The target is a PadR-family transcription regulator from Pseudomonadota: MKRHRAPSPQMETLLAVLASAPREWFYGYPLMKAAGLQSGTLYPLLVRLEAKGLVESEWREPEQPGKPPRHAYRLTSAGVALARTVVERGSDPDGVRVP

The starting design is an 82-residue helical minibinder: MSRAERELRKAFREIFEESEFFKKIKDEELKRRAVEAGEEVIEKHLGGKEEASEEEAEEIMDEALNIQWTYLRPEFEKMAAQ

The site includes the target's helical residues Y29, K33, Y43, P44 and V47, its strand residues W59 and R70, and loops around Q38 and P68. The binder meets it mainly with helix 4. Every contact and binding verdict here is computed from predicted structures, and none is measured. Each candidate carries one or more swaps in the parent, the best binder so far.

If the parent acquires H to Y at position 45, which way does binding move?

Upward, the prediction says. On binder helix 3, H45 rests against the target's P68, whereas Y45 lies along G66, K67, P68 and P69. Binder E63 also gains contact with target W59. The larger ring plausibly covers this loop better in this parent, and the swap is carried forward.

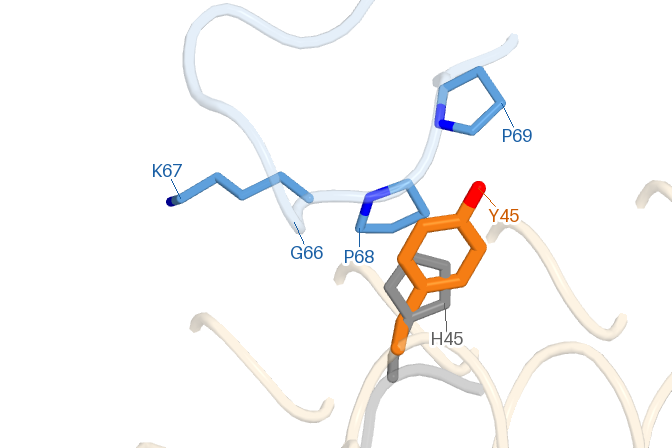
H to Y at position 45, with the old binder laid onto the new pose: old side chain gray, new one orange, and target G66, K67, P68 and P69 blue. In every panel, a dashed line is a polar contact in that particular model; only those that persist from model to model count as bonds in the text.

Is F to A at position 21 a gain or a loss for binding?

Seemingly neither; it is a predicted wash. Both side chains reach target G40 from helix 2, so the ring appears dispensable there. Binder E63 and W69 lose touch with target W59 and P44, respectively. The parent keeps F21.

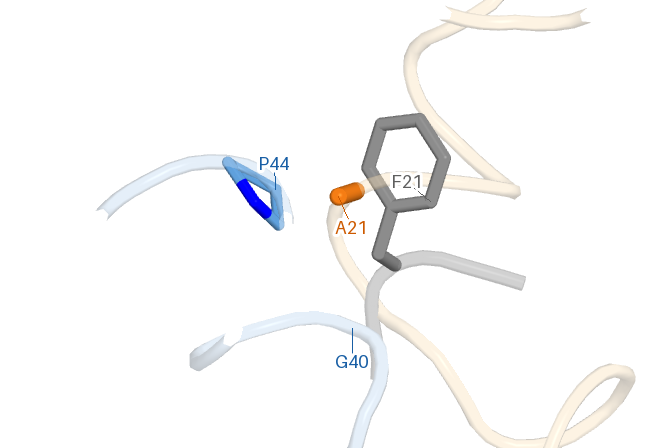
F to A at position 21, with target G40 and P44.

Consider G to N at position 48, D to N at position 62 and N to S at position 66. Do they raise, lower or preserve binding?

They lower predicted binding sharply, leaving no reliable placement for the binder. In the parent, loop residue G48 has no steady target contact, and N66 leans on target H71. Binder D62, on helix 4, hydrogen-bonds to the backbone of target G28 and Y29 and forms a salt bridge with R70. Losing that charge is a plausible cause, but the swaps cannot be separated. None is kept.

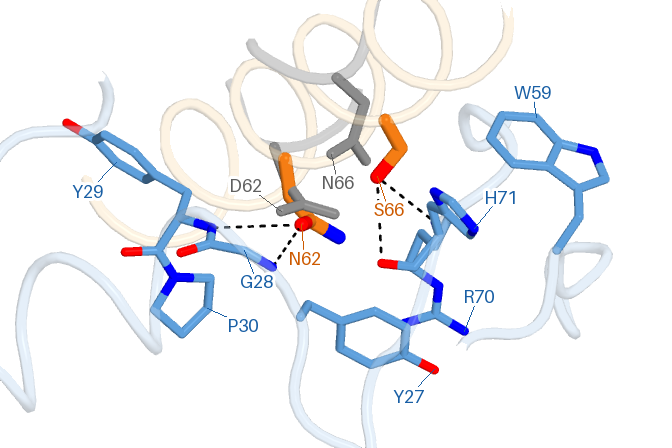
D to N at position 62 and N to S at position 66, near target G28, Y29, R70 and H71.

Rank T to M at position 70 against the parent: which binds more strongly?

Neither; their predictions look equivalent. This helix 4 position makes no lasting target contact with either side chain. Binder F76 picks up target Y43 while binder W69 loses target P44, and the parent stands.

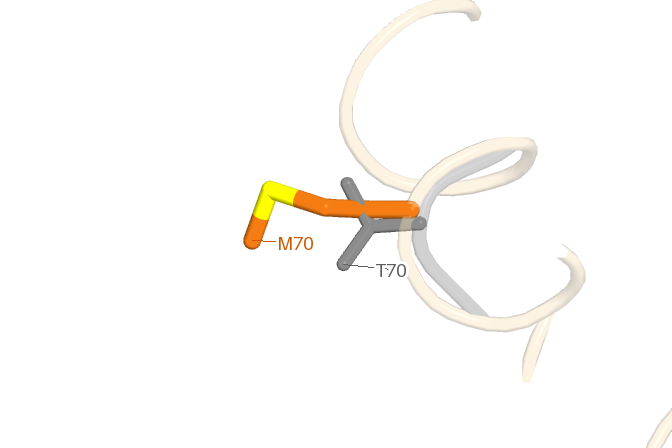
T to M at position 70, with no target residue near enough to draw.

What is the binding outcome of E to L at position 63?

Improved binding, as computed. On helix 4, L63 sits against the same target residues as E63: W59, P68 and P69. Tryptophan and proline rings offer a largely nonpolar surface, which probably suits leucine better than a charged carboxylate. Although binder Y45 loses target P69, this candidate becomes the parent.

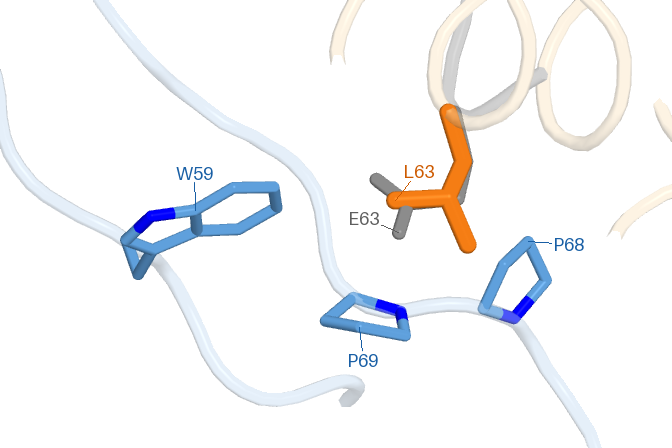
E to L at position 63, with target W59, P68 and P69.

Is E to D at position 58 likely to strengthen binding?

No, it is predicted to be neutral. The shorter acid on helix 4 loses target P30 but still touches Y29 and pairs with K33. Contacts elsewhere shift both ways, and the parent keeps E58.

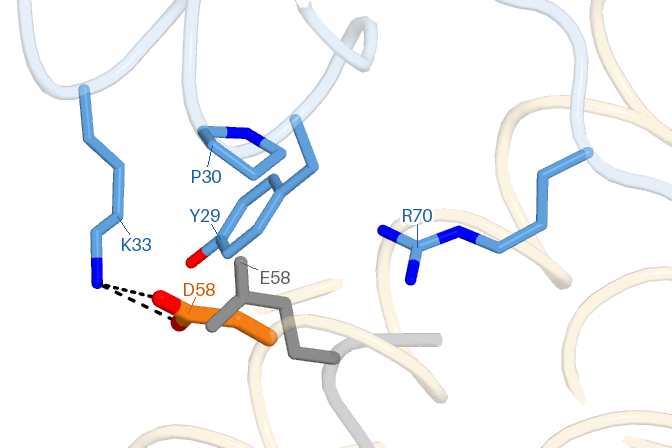
E to D at position 58, with target Y29, P30, K33 and R70.

Suppose the parent acquires E to L at position 77. Where does binding go?

Probably nowhere; the prediction stays flat. Late in helix 4, E77 only grazes target V47, while L77 settles against it. Binder E18 loses a backbone hydrogen bond to target Q38. The added nonpolar contact brings no net benefit, and the swap is dropped.

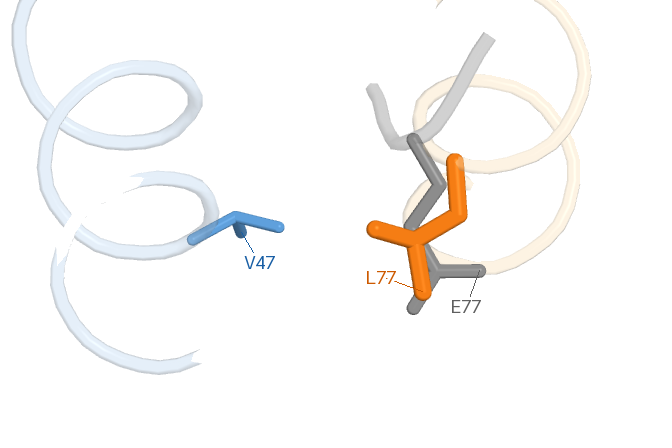
E to L at position 77, with target V47.

Would you call E to Q at position 58 a gain or a loss?

A wash, as modelled. Q58 stays against target Y29 but gives up P30 and the salt bridge with K33, amid mixed changes elsewhere. That charge pair therefore seems to contribute little. The parent is unchanged.

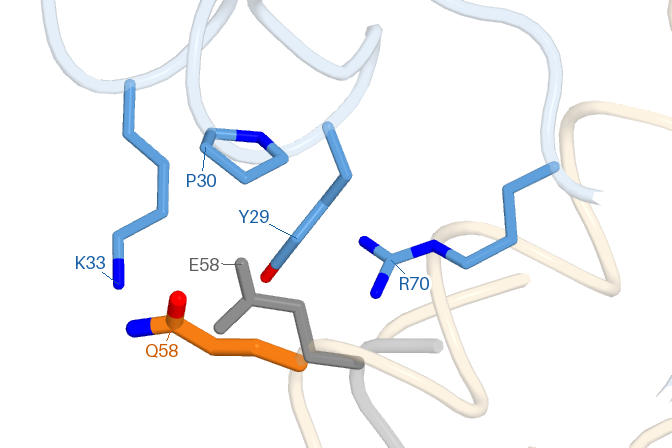
E to Q at position 58, with target Y29, P30, K33 and R70.

Consider D to Y at position 62. Does it raise, lower or preserve binding?

It lowers predicted binding greatly, and no trustworthy complex emerges. The small acid of binder D62 engages both the target's G28 and Y29 backbone and its positive R70. A bulky, neutral ring probably cannot fit there or replace those bonds. D62 stays.

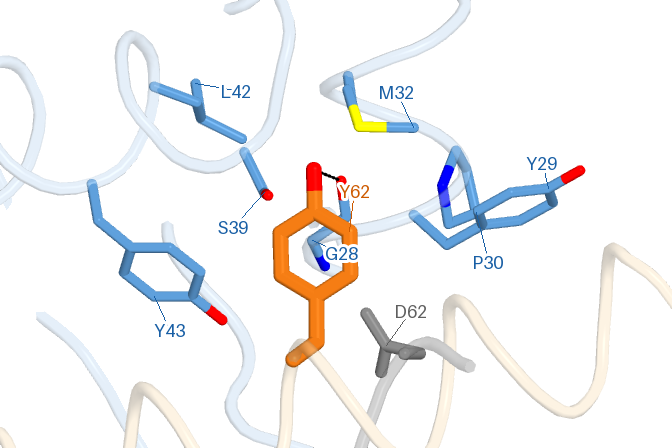
D to Y at position 62, near target G28, Y29, M32 and Y43.

Which binds more strongly, the parent or a candidate with E to Q at position 55?

They look equivalent in the prediction. Binder E55 merely brushes target K67, and Q55 merely brushes R70. The position seems too peripheral for its charge to matter, and the parent stands.

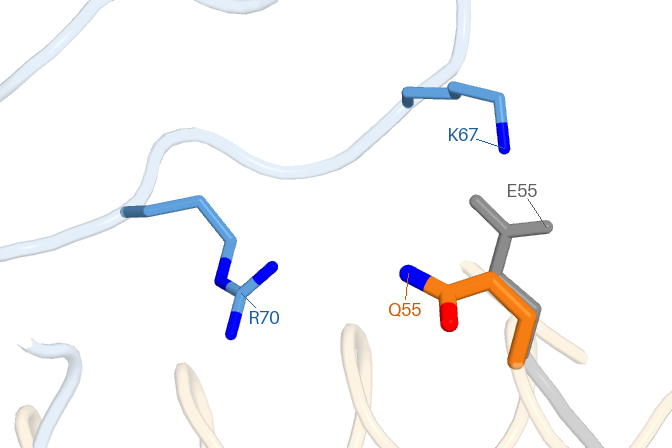
E to Q at position 55, with target K67 and R70.

How would you characterise E to N at position 18?

Unchanged binding is expected. On helix 1, E18 makes a backbone hydrogen bond to target Q38, which N18 hardly reaches. That bond appears expendable here. The parent keeps E18.

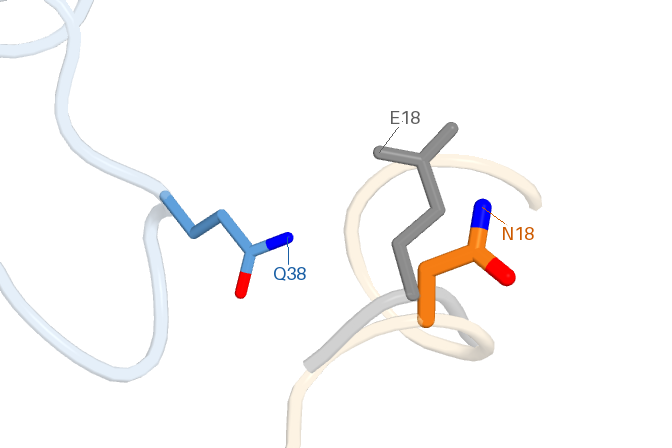
E to N at position 18, with target Q38.

Are Y to A at position 45, D to N at position 62 and F to E at position 76 together likely to strengthen binding?

No, they are predicted to weaken it severely, and the binder's position becomes uncertain. The swaps remove the ring along the target's G66 to P68 loop, neutralise the acid facing its R70, and put a charge where binder F76 meets the target's nonpolar P44 and V47. Any could contribute, although D to N at position 62 now features in both badly weakened triples. The parent stays.

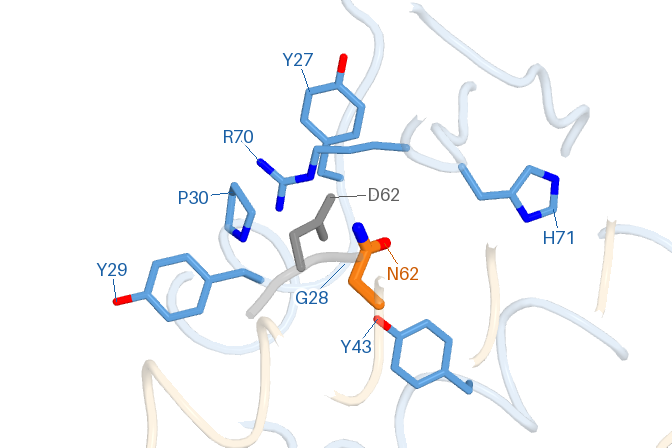
D to N at position 62, near target G28, Y29, Y43 and R70.

If the parent takes F to W at position 76, which way does binding move?

Upward, and by a large predicted margin. Near the end of helix 4, W76 keeps the contacts with target P44 and V47 and extends to R48. Binder W69 gains target V47, while binder I15 loses target M32. The broader indole ring probably covers more of this target helix. The swap is carried forward.

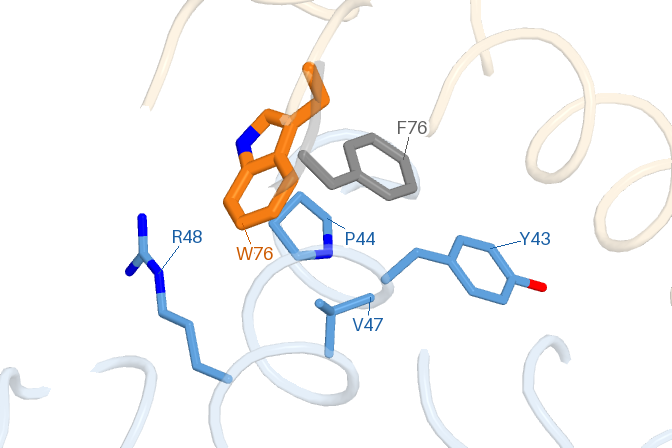
F to W at position 76, with target Y43, P44, V47 and R48.

Is Y to H at position 45 a gain or a loss, in your view?

Seemingly neither, by the prediction. The restored histidine keeps target P68 but lets go of G66 and K67. The contacts do not explain why tyrosine's earlier advantage disappears; perhaps it matters less with binder L63 and W76 present. The parent retains Y45.

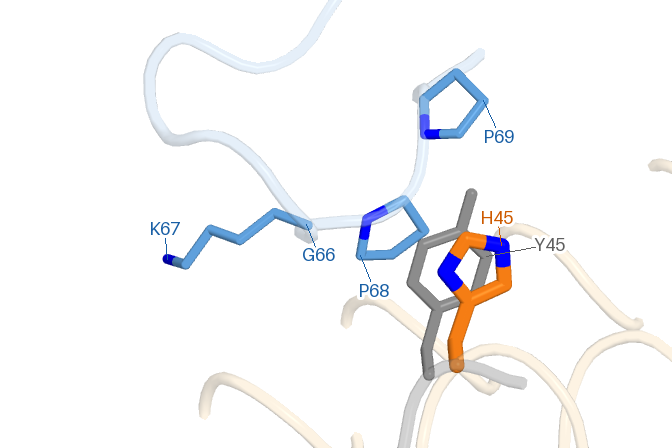
Y to H at position 45, with target G66, K67, P68 and P69.

Consider I to Q at position 15, F to V at position 16 and T to M at position 70. Do they raise, lower or preserve binding?

They raise it, as computed. On helix 1, I15 touches target Y29, whereas Q15 lies against M32, hydrogen-bonds to the L37 backbone and makes backbone hydrogen bonds with S39. Binder V16, like F16, skims target S39, and binder M70 now just reaches target W59.

Elsewhere, binder S19 gains a backbone hydrogen bond to target Q38 and contact with G40, and binder N66 trades a hydrogen bond to target Y73 for a backbone one to Y43. The new polar network may explain the gain, but no swap can be credited alone. All three enter the parent.

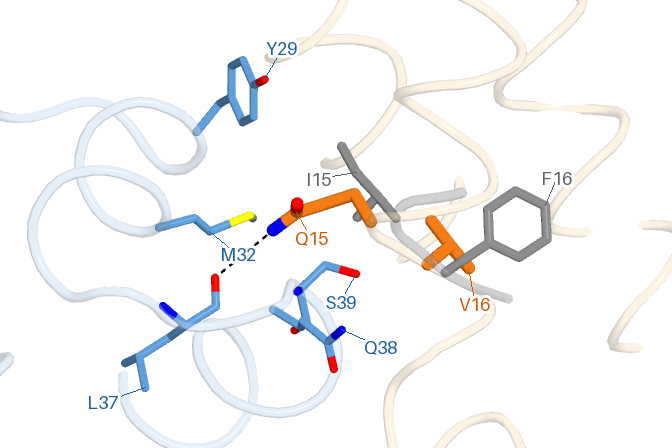
I to Q at position 15 and F to V at position 16, with target Y29, M32, L37, Q38 and S39.

Is V to S at position 16 likely to strengthen binding?

No, it is expected to weaken it. S16 loses valine's faint contact with target S39, and neighbouring Q15 loses target M32, its bond to L37 and its backbone-to-backbone bond with S39. Binder E18 regains its bond to target Q38. A nonpolar residue at position 16 may help hold helix 1 in place. V16 stays.

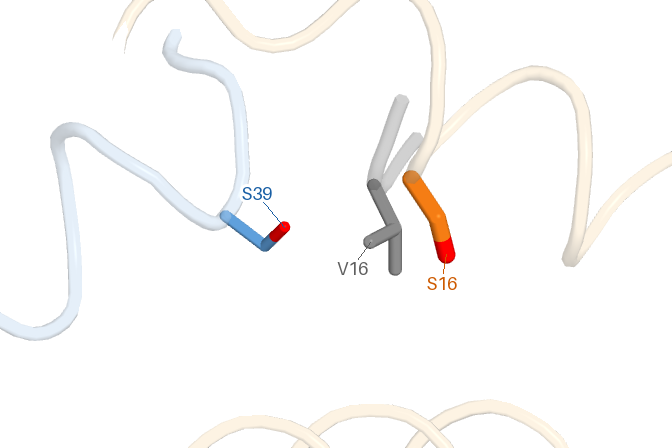
V to S at position 16, with target S39.

Suppose the parent acquires E to Q at position 59. Which way does binding move?

Probably nowhere; predicted binding stays level. On helix 4, Q59 still rests on target P68 and R70 but loses the salt bridge with K67, which suggests that this charge pair is optional. The parent stands.

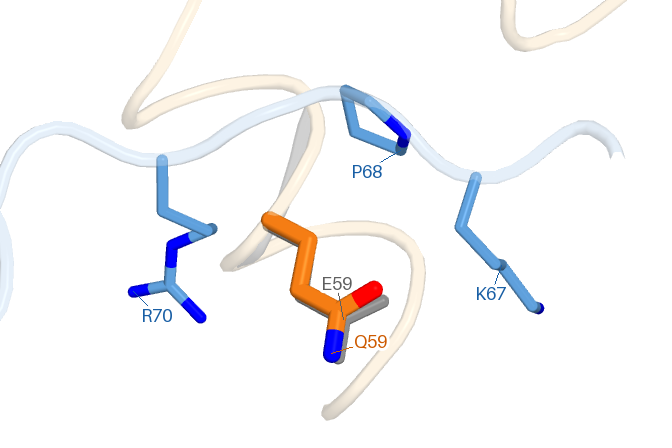
E to Q at position 59, with target K67, P68 and R70.

Which candidate ranks best overall?

It carries Q15, V16, Y45, L63, M70 and W76, and is predicted to bind far better than the start, with a confidently modelled interface: MSRAERELRKAFREQVEESEFFKKIKDEELKRRAVEAGEEVIEKYLGGKEEASEEEAEEIMDLALNIQWMYLRPEWEKMAAQ

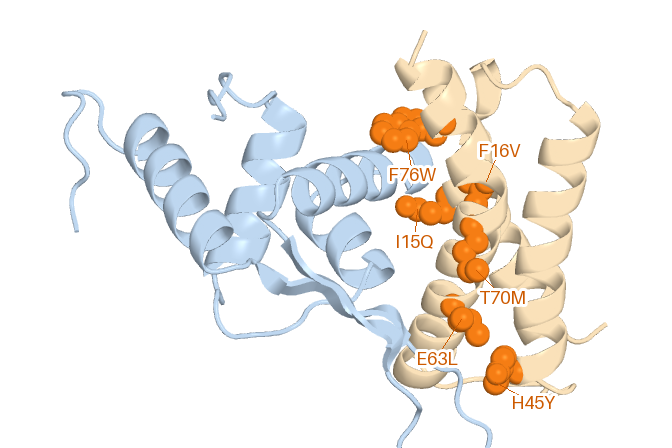
The whole final complex, with the target pale blue, the binder pale orange and side chains that differ from the start as orange spheres.

What does this target want from a binder?

The predictions favor a small acid at binder position 62, facing the target's G28 and Y29 backbone and R70. Along the same helix, they favor leucine at 63 against target W59, P68 and P69, and a broad aromatic at 76 over P44, V47 and R48. They also favor binder Q15 beside the target's L37 to S39 stretch, tested only alongside other swaps, with a nonpolar neighbour at 16. Tyrosine at 45 helps in the starting design but appears optional later.

Binder charges at 55, 58 and 59 are individually dispensable in these models, and the lone swaps at 18, 21, 70 and 77 change little. The predictions argue against serine at 16, a bulky ring at 62, and combinations that remove the charge of D62.